# A minibinder against the ACT-like domain of a Myrtoideae bHLH protein

A cysteine in a loop, just past the end of an exposed β-strand, is the landmark of this site on the target, an ACT-like domain-containing bHLH transcription factor from Myrtoideae plants. Beside that strand runs a helix bearing leucines, a valine and glutamates.

Target sequence: MANNTHRIRKKLANNTHRIRKRFALRRRKLQILQILANSKSVRKSSLVSDYLTNICKLKLKLEAIRREYSNLIAVKKRCLLLLENMREPKVKVQKIGDKFEVKVECERREDGLVSILEVLEEMGLDVLQATVSCDHFFSMEALVVAQDQALEASDVAQAILKAIEKQVGEDLVT

Starting 64-residue minibinder: MDFRRVFRVLLRFLRKPSREGFSRVYIVMLVDDDGEPYYEVFVTIGDFTIHFDARTGEIRMERN

Here is the predicted structure of the unmutated complex.
């Protein structure tokens, strides 16, 4: 901070000496002509450089958009394949000891979770635990136990599938 | 007590999230000190997780 103040004062003194030049008018005329010539030249060169820079930037942006578009198309294809695979409900039930492991994958539907839980209640199955995710499609894993009923895994799977297909049928009728 | 009653309380709680949307639900049956089963439910909606105790009706909300 203190060093800079001293050096600034020195520069002001030199500038004052510069103002006292005896050929100021003639030099000023040449300076103005040189500034105009350099300004015109710099302006032309700067304009061409700006256009070339903008063309390069646009080319890079186009390449980036092309890549992003290609990536989005690949993601869209994968999503469409997943959606086609999930248009049909998938219900898997496996008996593990005296319990059933239930796995359901289907399209998101209003009341889809509650409908499946109601079917499990109607069959006399107690839900011990369930994990459900519903980001892009409905996915449920549940562990259930029968209340002394002789149920087979196929019976449980069919009942759940029927409940899901009933909802799908109601949606598709229109 | 009637398991059906406790399960119906769970279903009533789940109807709104089931209609409006959720990203995750976790349901677990627990046993209290008297040996009576009850449900605890966790529902994730957006940045929040809602904890519902189906026996007490208590609801708590936590930020994820």

All structures here are computed, and each substitution's effect is inferred from the predictions rather than measured.

The binder's first strand pairs with the target's: Ser23, Val25, Ile27 and Met29 make backbone hydrogen bonds to target Cys134, Val132, Ala130 and Leu128, respectively. Its first helix lays Phe7, Leu11, Leu14 and Arg15 against the target helix, and Phe22 sits in the connecting loop. Throughout, residues numbered 110 and above are the target's, and the rest are the binder's.

## The acidic rim

The P17V+R19H candidate is predicted to be beneficial and becomes the running best. At the end of the binder helix, Arg19 lies against Glu110 and forms a salt bridge with Asp111. His19 gives up the bridge but adds a hydrogen bond to Glu110, and Ser18 settles against that glutamate too. Position 17 has no steady target contact either way, so the histidine offers the more visible explanation, though the two effects cannot be separated.

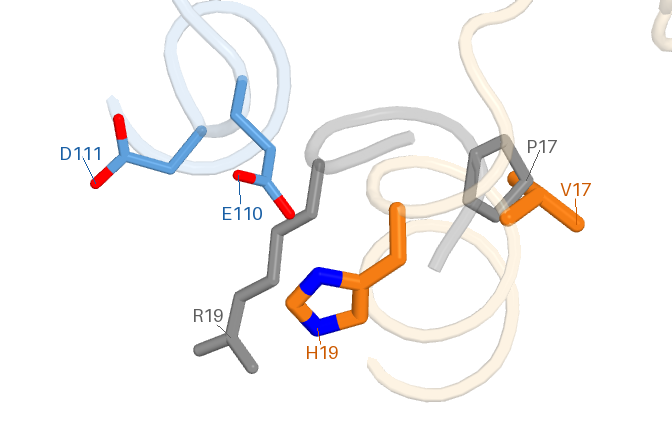
R19H and P17V near target Glu110 and Asp111, with old side chains gray, new ones orange and target residues blue. The close-ups each come from a single predicted structure, whose polar contacts are dashed; the text follows the consensus of the predictions, so the two can differ.

Following V9R+R24K, the complex shows improved predicted binding, and this pair is also carried forward. Position 9 makes no lasting contact, while Lys24 loses the arginine's salt bridge to Asp135 and only grazes Val132. Elsewhere, Tyr39 on the second strand takes over from Phe7 against Val127, and Phe3 eases off Asp126. The substituted residues' own contacts do not explain the gain.

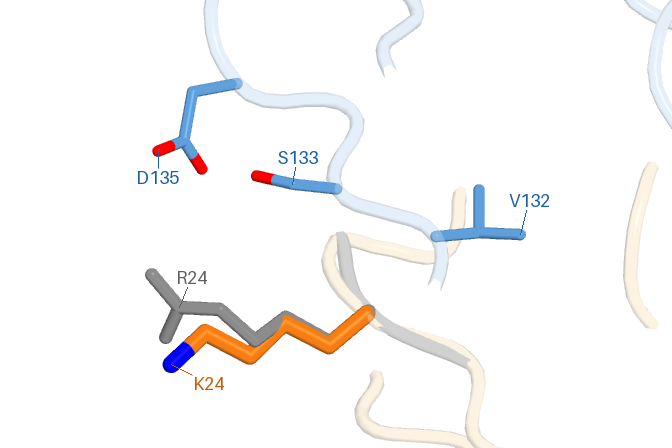
R24K with target Val132, Ser133 and Asp135.

## The patch around target Leu113

R15S+F22G greatly destabilizes the modelled complex and is dropped. Ser15 loses the arginine's contact with Val114 and its bridge to Glu118, which Arg8 picks up. Gly22 makes a backbone hydrogen bond to Cys134 but has no ring to cover it or Leu113, and Val25 also leaves Leu113. Lost nonpolar cover is a plausible cause.

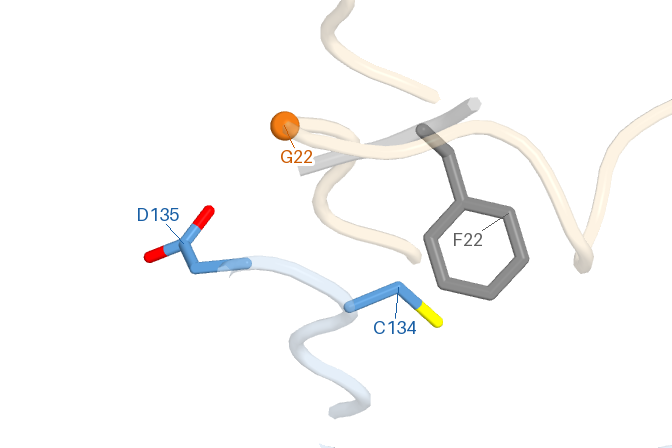
F22G near target Cys134 and Asp135, with the old binder laid onto the new pose.

Against the running best, L14F+V25S is predicted to be far weaker. Phe14 still meets Leu113, as the leucine does. Ser25 keeps the backbone bond to Val132 but loses the valine's packing against both Leu113 and Val132. A small polar group probably suits this greasy spot poorly, although the bulkier Phe14 may share the blame.

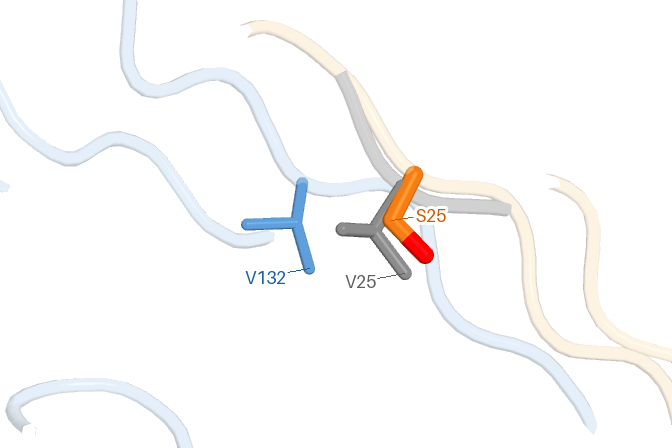
V25S beside target Val132, with the old binder laid onto the new pose.

The R8L+F22Y candidate is computed to be about neutral and is not kept. Leu8 gives up the salt bridge to Glu121, while Tyr22 stays on Cys134 and trades Leu113 for Val132. Unless the two effects cancel, that bridge is dispensable and the loop accepts another aromatic ring.

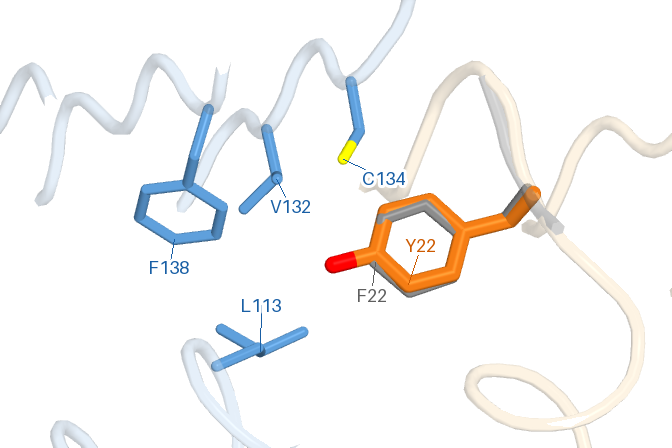
F22Y among target Leu113, Val132, Cys134 and Phe138, with the old binder laid onto the new pose.

## The paired strands and the neighbouring helices

Following V28N+M29R, predicted binding is impaired. Position 28 only brushes Leu128 and Gln129 in either form. Arg29 keeps the methionine's contacts with Leu128 and adds a salt bridge to Asp126, but Tyr39 no longer rests on Val127. The new charge pair may not repay that loss, and asparagine is also a poorer strand former than valine.

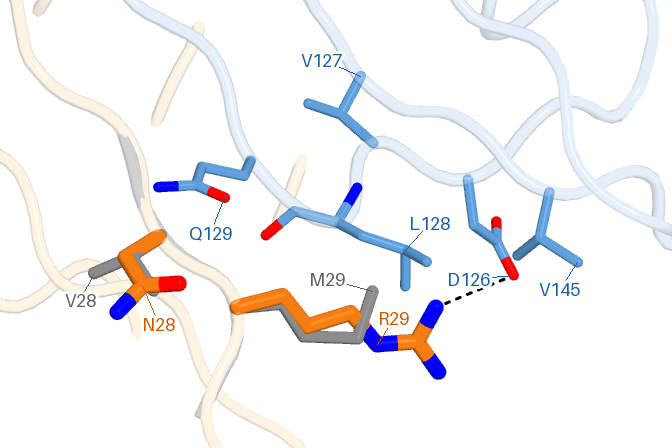
M29R and V28N with target Asp126, Val127, Leu128 and Gln129.

L14V+R15L leaves the modelled complex about as stable, so the running best stands. Leu14 contacts Leu113, whereas Val14 meets Val114 and Leu117 as well. Leu15 still covers Val114 without bridging to Glu118, which suggests that the arginine's aliphatic stem does useful work and its charge is replaceable.

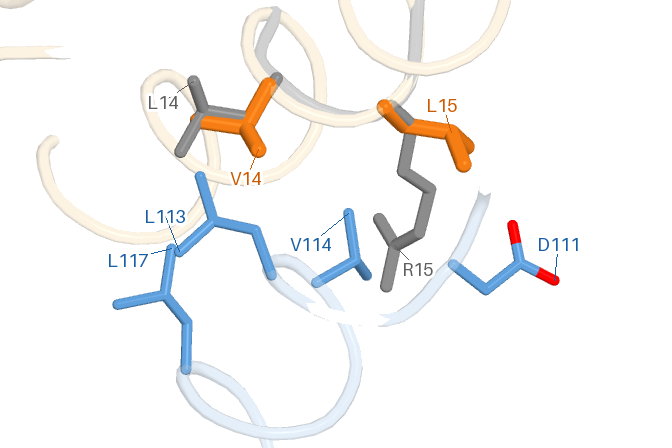
L14V and R15L against target Asp111, Leu113, Val114 and Leu117, with the old binder laid onto the new pose.

Compared with the running best, L14H+S23G is expected to bind far more weakly. The binder cannot be placed reliably, so there are no new contacts to read. Histidine brings polarity to where Leu14 meets Leu113, and glycine may loosen the strand where Ser23 pairs with Cys134. Either could be responsible.

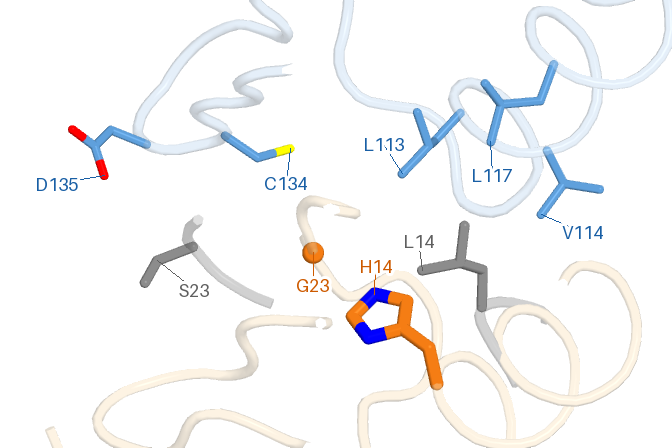
S23G and L14H laid onto the earlier design's pose, near target Leu113, Val114, Leu117, Cys134 and Asp135.

The F22L+I27L candidate is predicted to be detrimental. Leu22 holds Cys134 but, unlike the phenylalanine, misses Leu113. Leu27 preserves the isoleucine's contacts with Ala130 and also reaches Val127, which Tyr39 stops packing against. Both substitutions remain hydrophobic, so shape seems to matter.

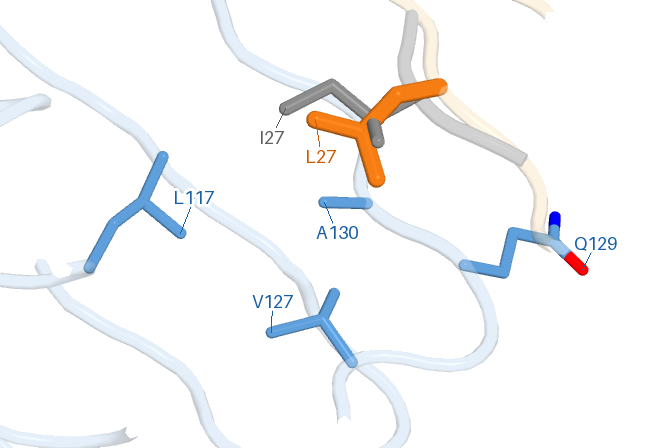
I27L with target Leu117, Val127, Gln129 and Ala130.

Following S23K+Y26H, computed binding is essentially unchanged, and neither is retained. Lys23 makes the same backbone bond to Cys134 as serine, an interaction that needs no particular side chain. Tyr26 leans on Gln129, while His26 lies against Thr131 and hydrogen bonds to it. Both positions appear to have some latitude.

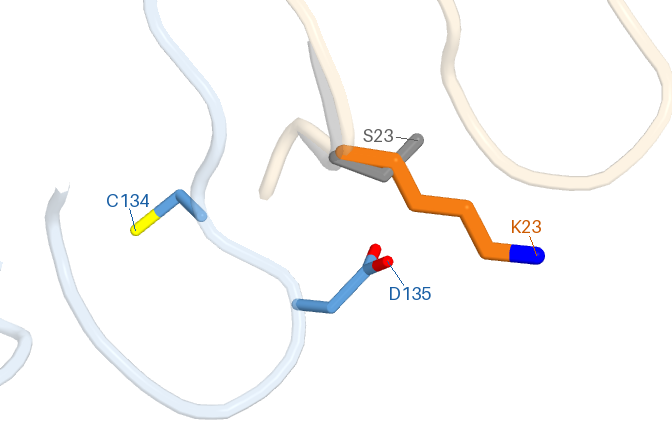
S23K beside target Cys134 and Asp135.

## The hydrophobic centre

F3Y+V25I destabilizes the predicted complex. Phe3 scarcely reaches Asp126, whereas Tyr3 rests on it and hydrogen bonds to the Val127 backbone, while Tyr39 loses its packing there. Ile25 keeps its hold on Val132, but both it and Phe22 come off Leu113. The extra carbon may spoil a close fit, though Tyr3 could also be costly.

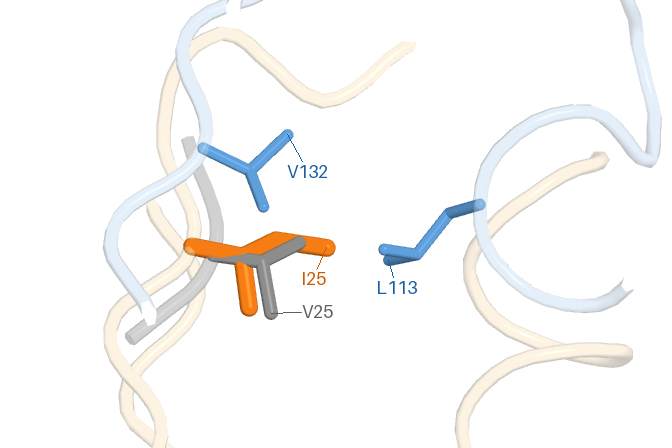
V25I with target Leu113 and Val132.

Relative to the running best, F7Q+L14W is far weaker in the prediction. Phe7 lies across Leu117 and Glu121, which Gln7 only skims. Trp14 adds Val114 to the leucine's contact with Leu113, but Phe22 and Val25 both lose Leu113. The large indole may crowd out its neighbours just as the helix loses a hydrophobic support.

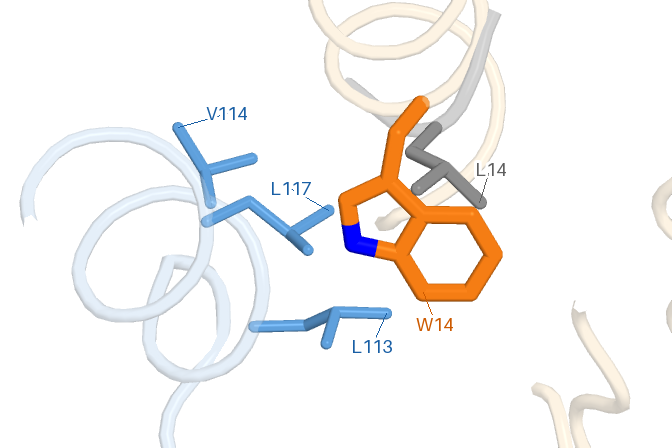
L14W against target Leu113, Val114 and Leu117.

## The two ends of the interface

The H19F+F22Y candidate is predicted to be inconsequential and is set aside. Phe19 lies against Glu110 without the histidine's hydrogen bond, and Tyr22 keeps Cys134 while leaving Leu113. A ring at 19 may therefore count for more than the hydrogen bond, and direct contact between position 22 and Leu113 looks optional.

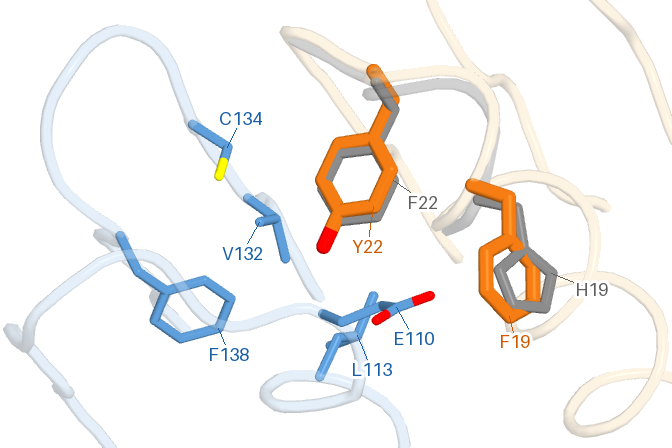
F22Y and H19F with target Glu110, Leu113, Val132, Cys134 and Phe138.

Following R4K+M29H, the complex shows impaired binding in the model. Arg4 only glances off Glu121, and Lys4 has no steady partner. His29 retains the methionine's backbone bond and packing with Leu128. These small differences explain little, although Tyr39 again slips off Val127, as it does alongside Arg29.

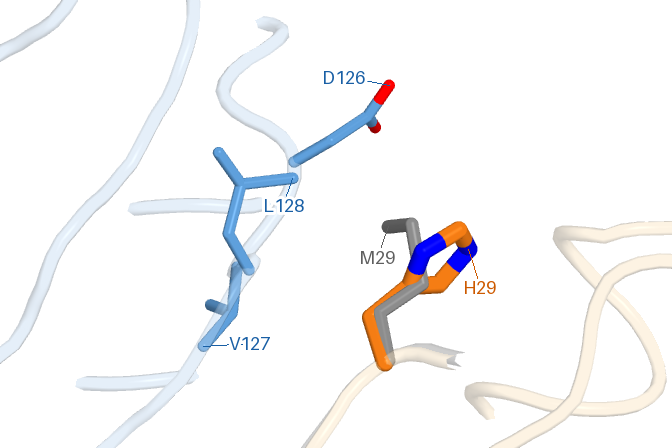
M29H beside target Asp126, Val127 and Leu128.

F3Y+H19N makes the modelled complex less stable. Tyr3 again engages Asp126 more fully than phenylalanine, and Phe7 replaces Tyr39 against Val127. Asn19 keeps just a fleeting contact with Glu110, losing the histidine's packing and hydrogen bond. That fits a preference for a ring at 19, but Tyr3 remains an equally possible cause.

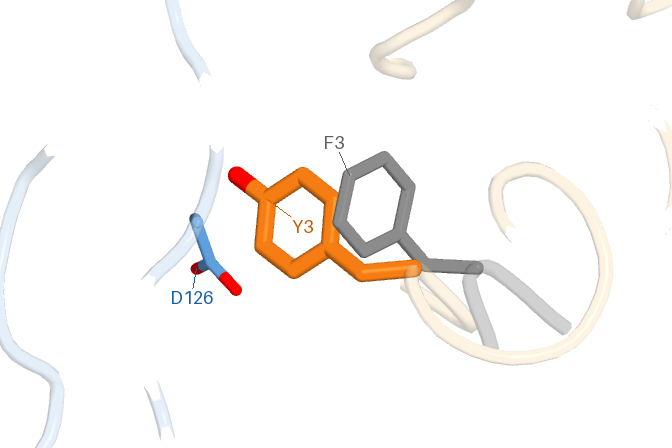
F3Y next to target Asp126.

Set against the running best, F22L+K24T is predicted to be weaker. Thr24, like the lysine, only grazes Val132. Leu22 loses Leu113 and hardly reaches Cys134, and Tyr39's packing on Val127 goes too. Since both Leu22 candidates fall back while both Tyr22 candidates hold level, the loop probably prefers an aromatic side chain.

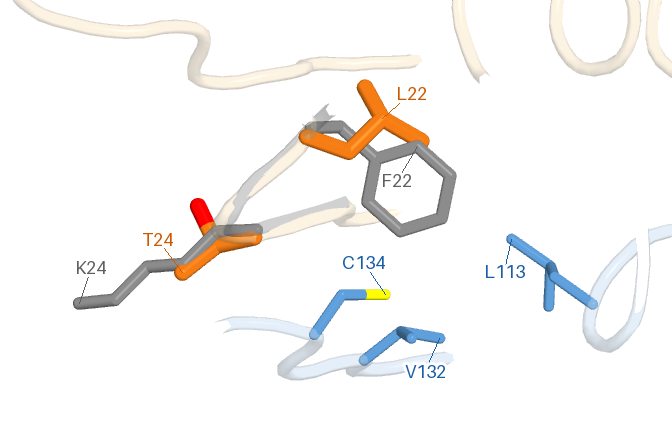
F22L and K24T with target Leu113, Val132 and Cys134.

## The whole interface

The best design overall carries V9R+P17V+R19H+R24K. Its interface is confidently modelled, and it is predicted to bind better than the start.

Final sequence: MDFRRVFRRLLRFLRKVSHEGFSKVYIVMLVDDDGEPYYEVFVTIGDFTIHFDARTGEIRMERN

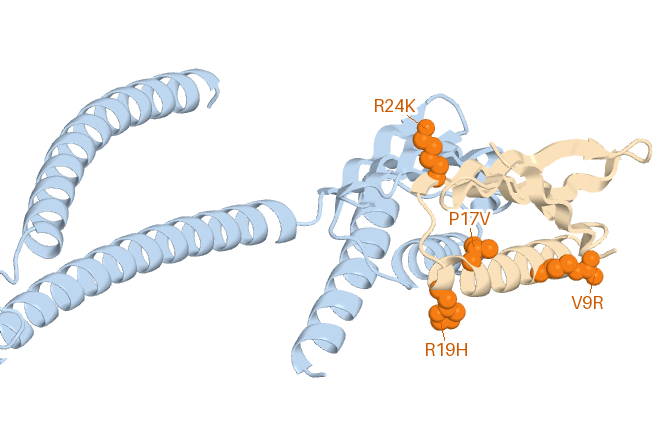
The final complex, with the target pale blue, the binder pale orange and side chains that differ from the start as orange spheres.

The predictions favor a binder that extends the target's sheet through the backbone of positions 23, 25, 27 and 29 and covers the adjoining helix with well-fitted nonpolar side chains. Because the substitutions come in pairs, each individual preference is an inference. Around target Leu113, the favored set is leucine or valine at 14, phenylalanine or tyrosine at 22, and valine at 25. Phe7 and Leu11 cover Leu117, and arginine or leucine at 15 covers Val114. Ile27 and Met29 line the target strand, while histidine or phenylalanine at 19 suits Glu110. Tyr39's packing on Val127 looks worth preserving, since its loss repeatedly accompanies weaker predicted binding.

The predictions most strongly disfavor candidates that combine a ring at 14 with a polar residue at 7 or 25 or glycine at 23, or that shorten both 15 and 22. Candidates with leucine at 22, tyrosine at 3, or arginine or histidine at 29 also fare worse. Although the site is ringed with acidic residues, salt bridges are a poor guide here, and the predictions appear to favor close packing over added charge pairs.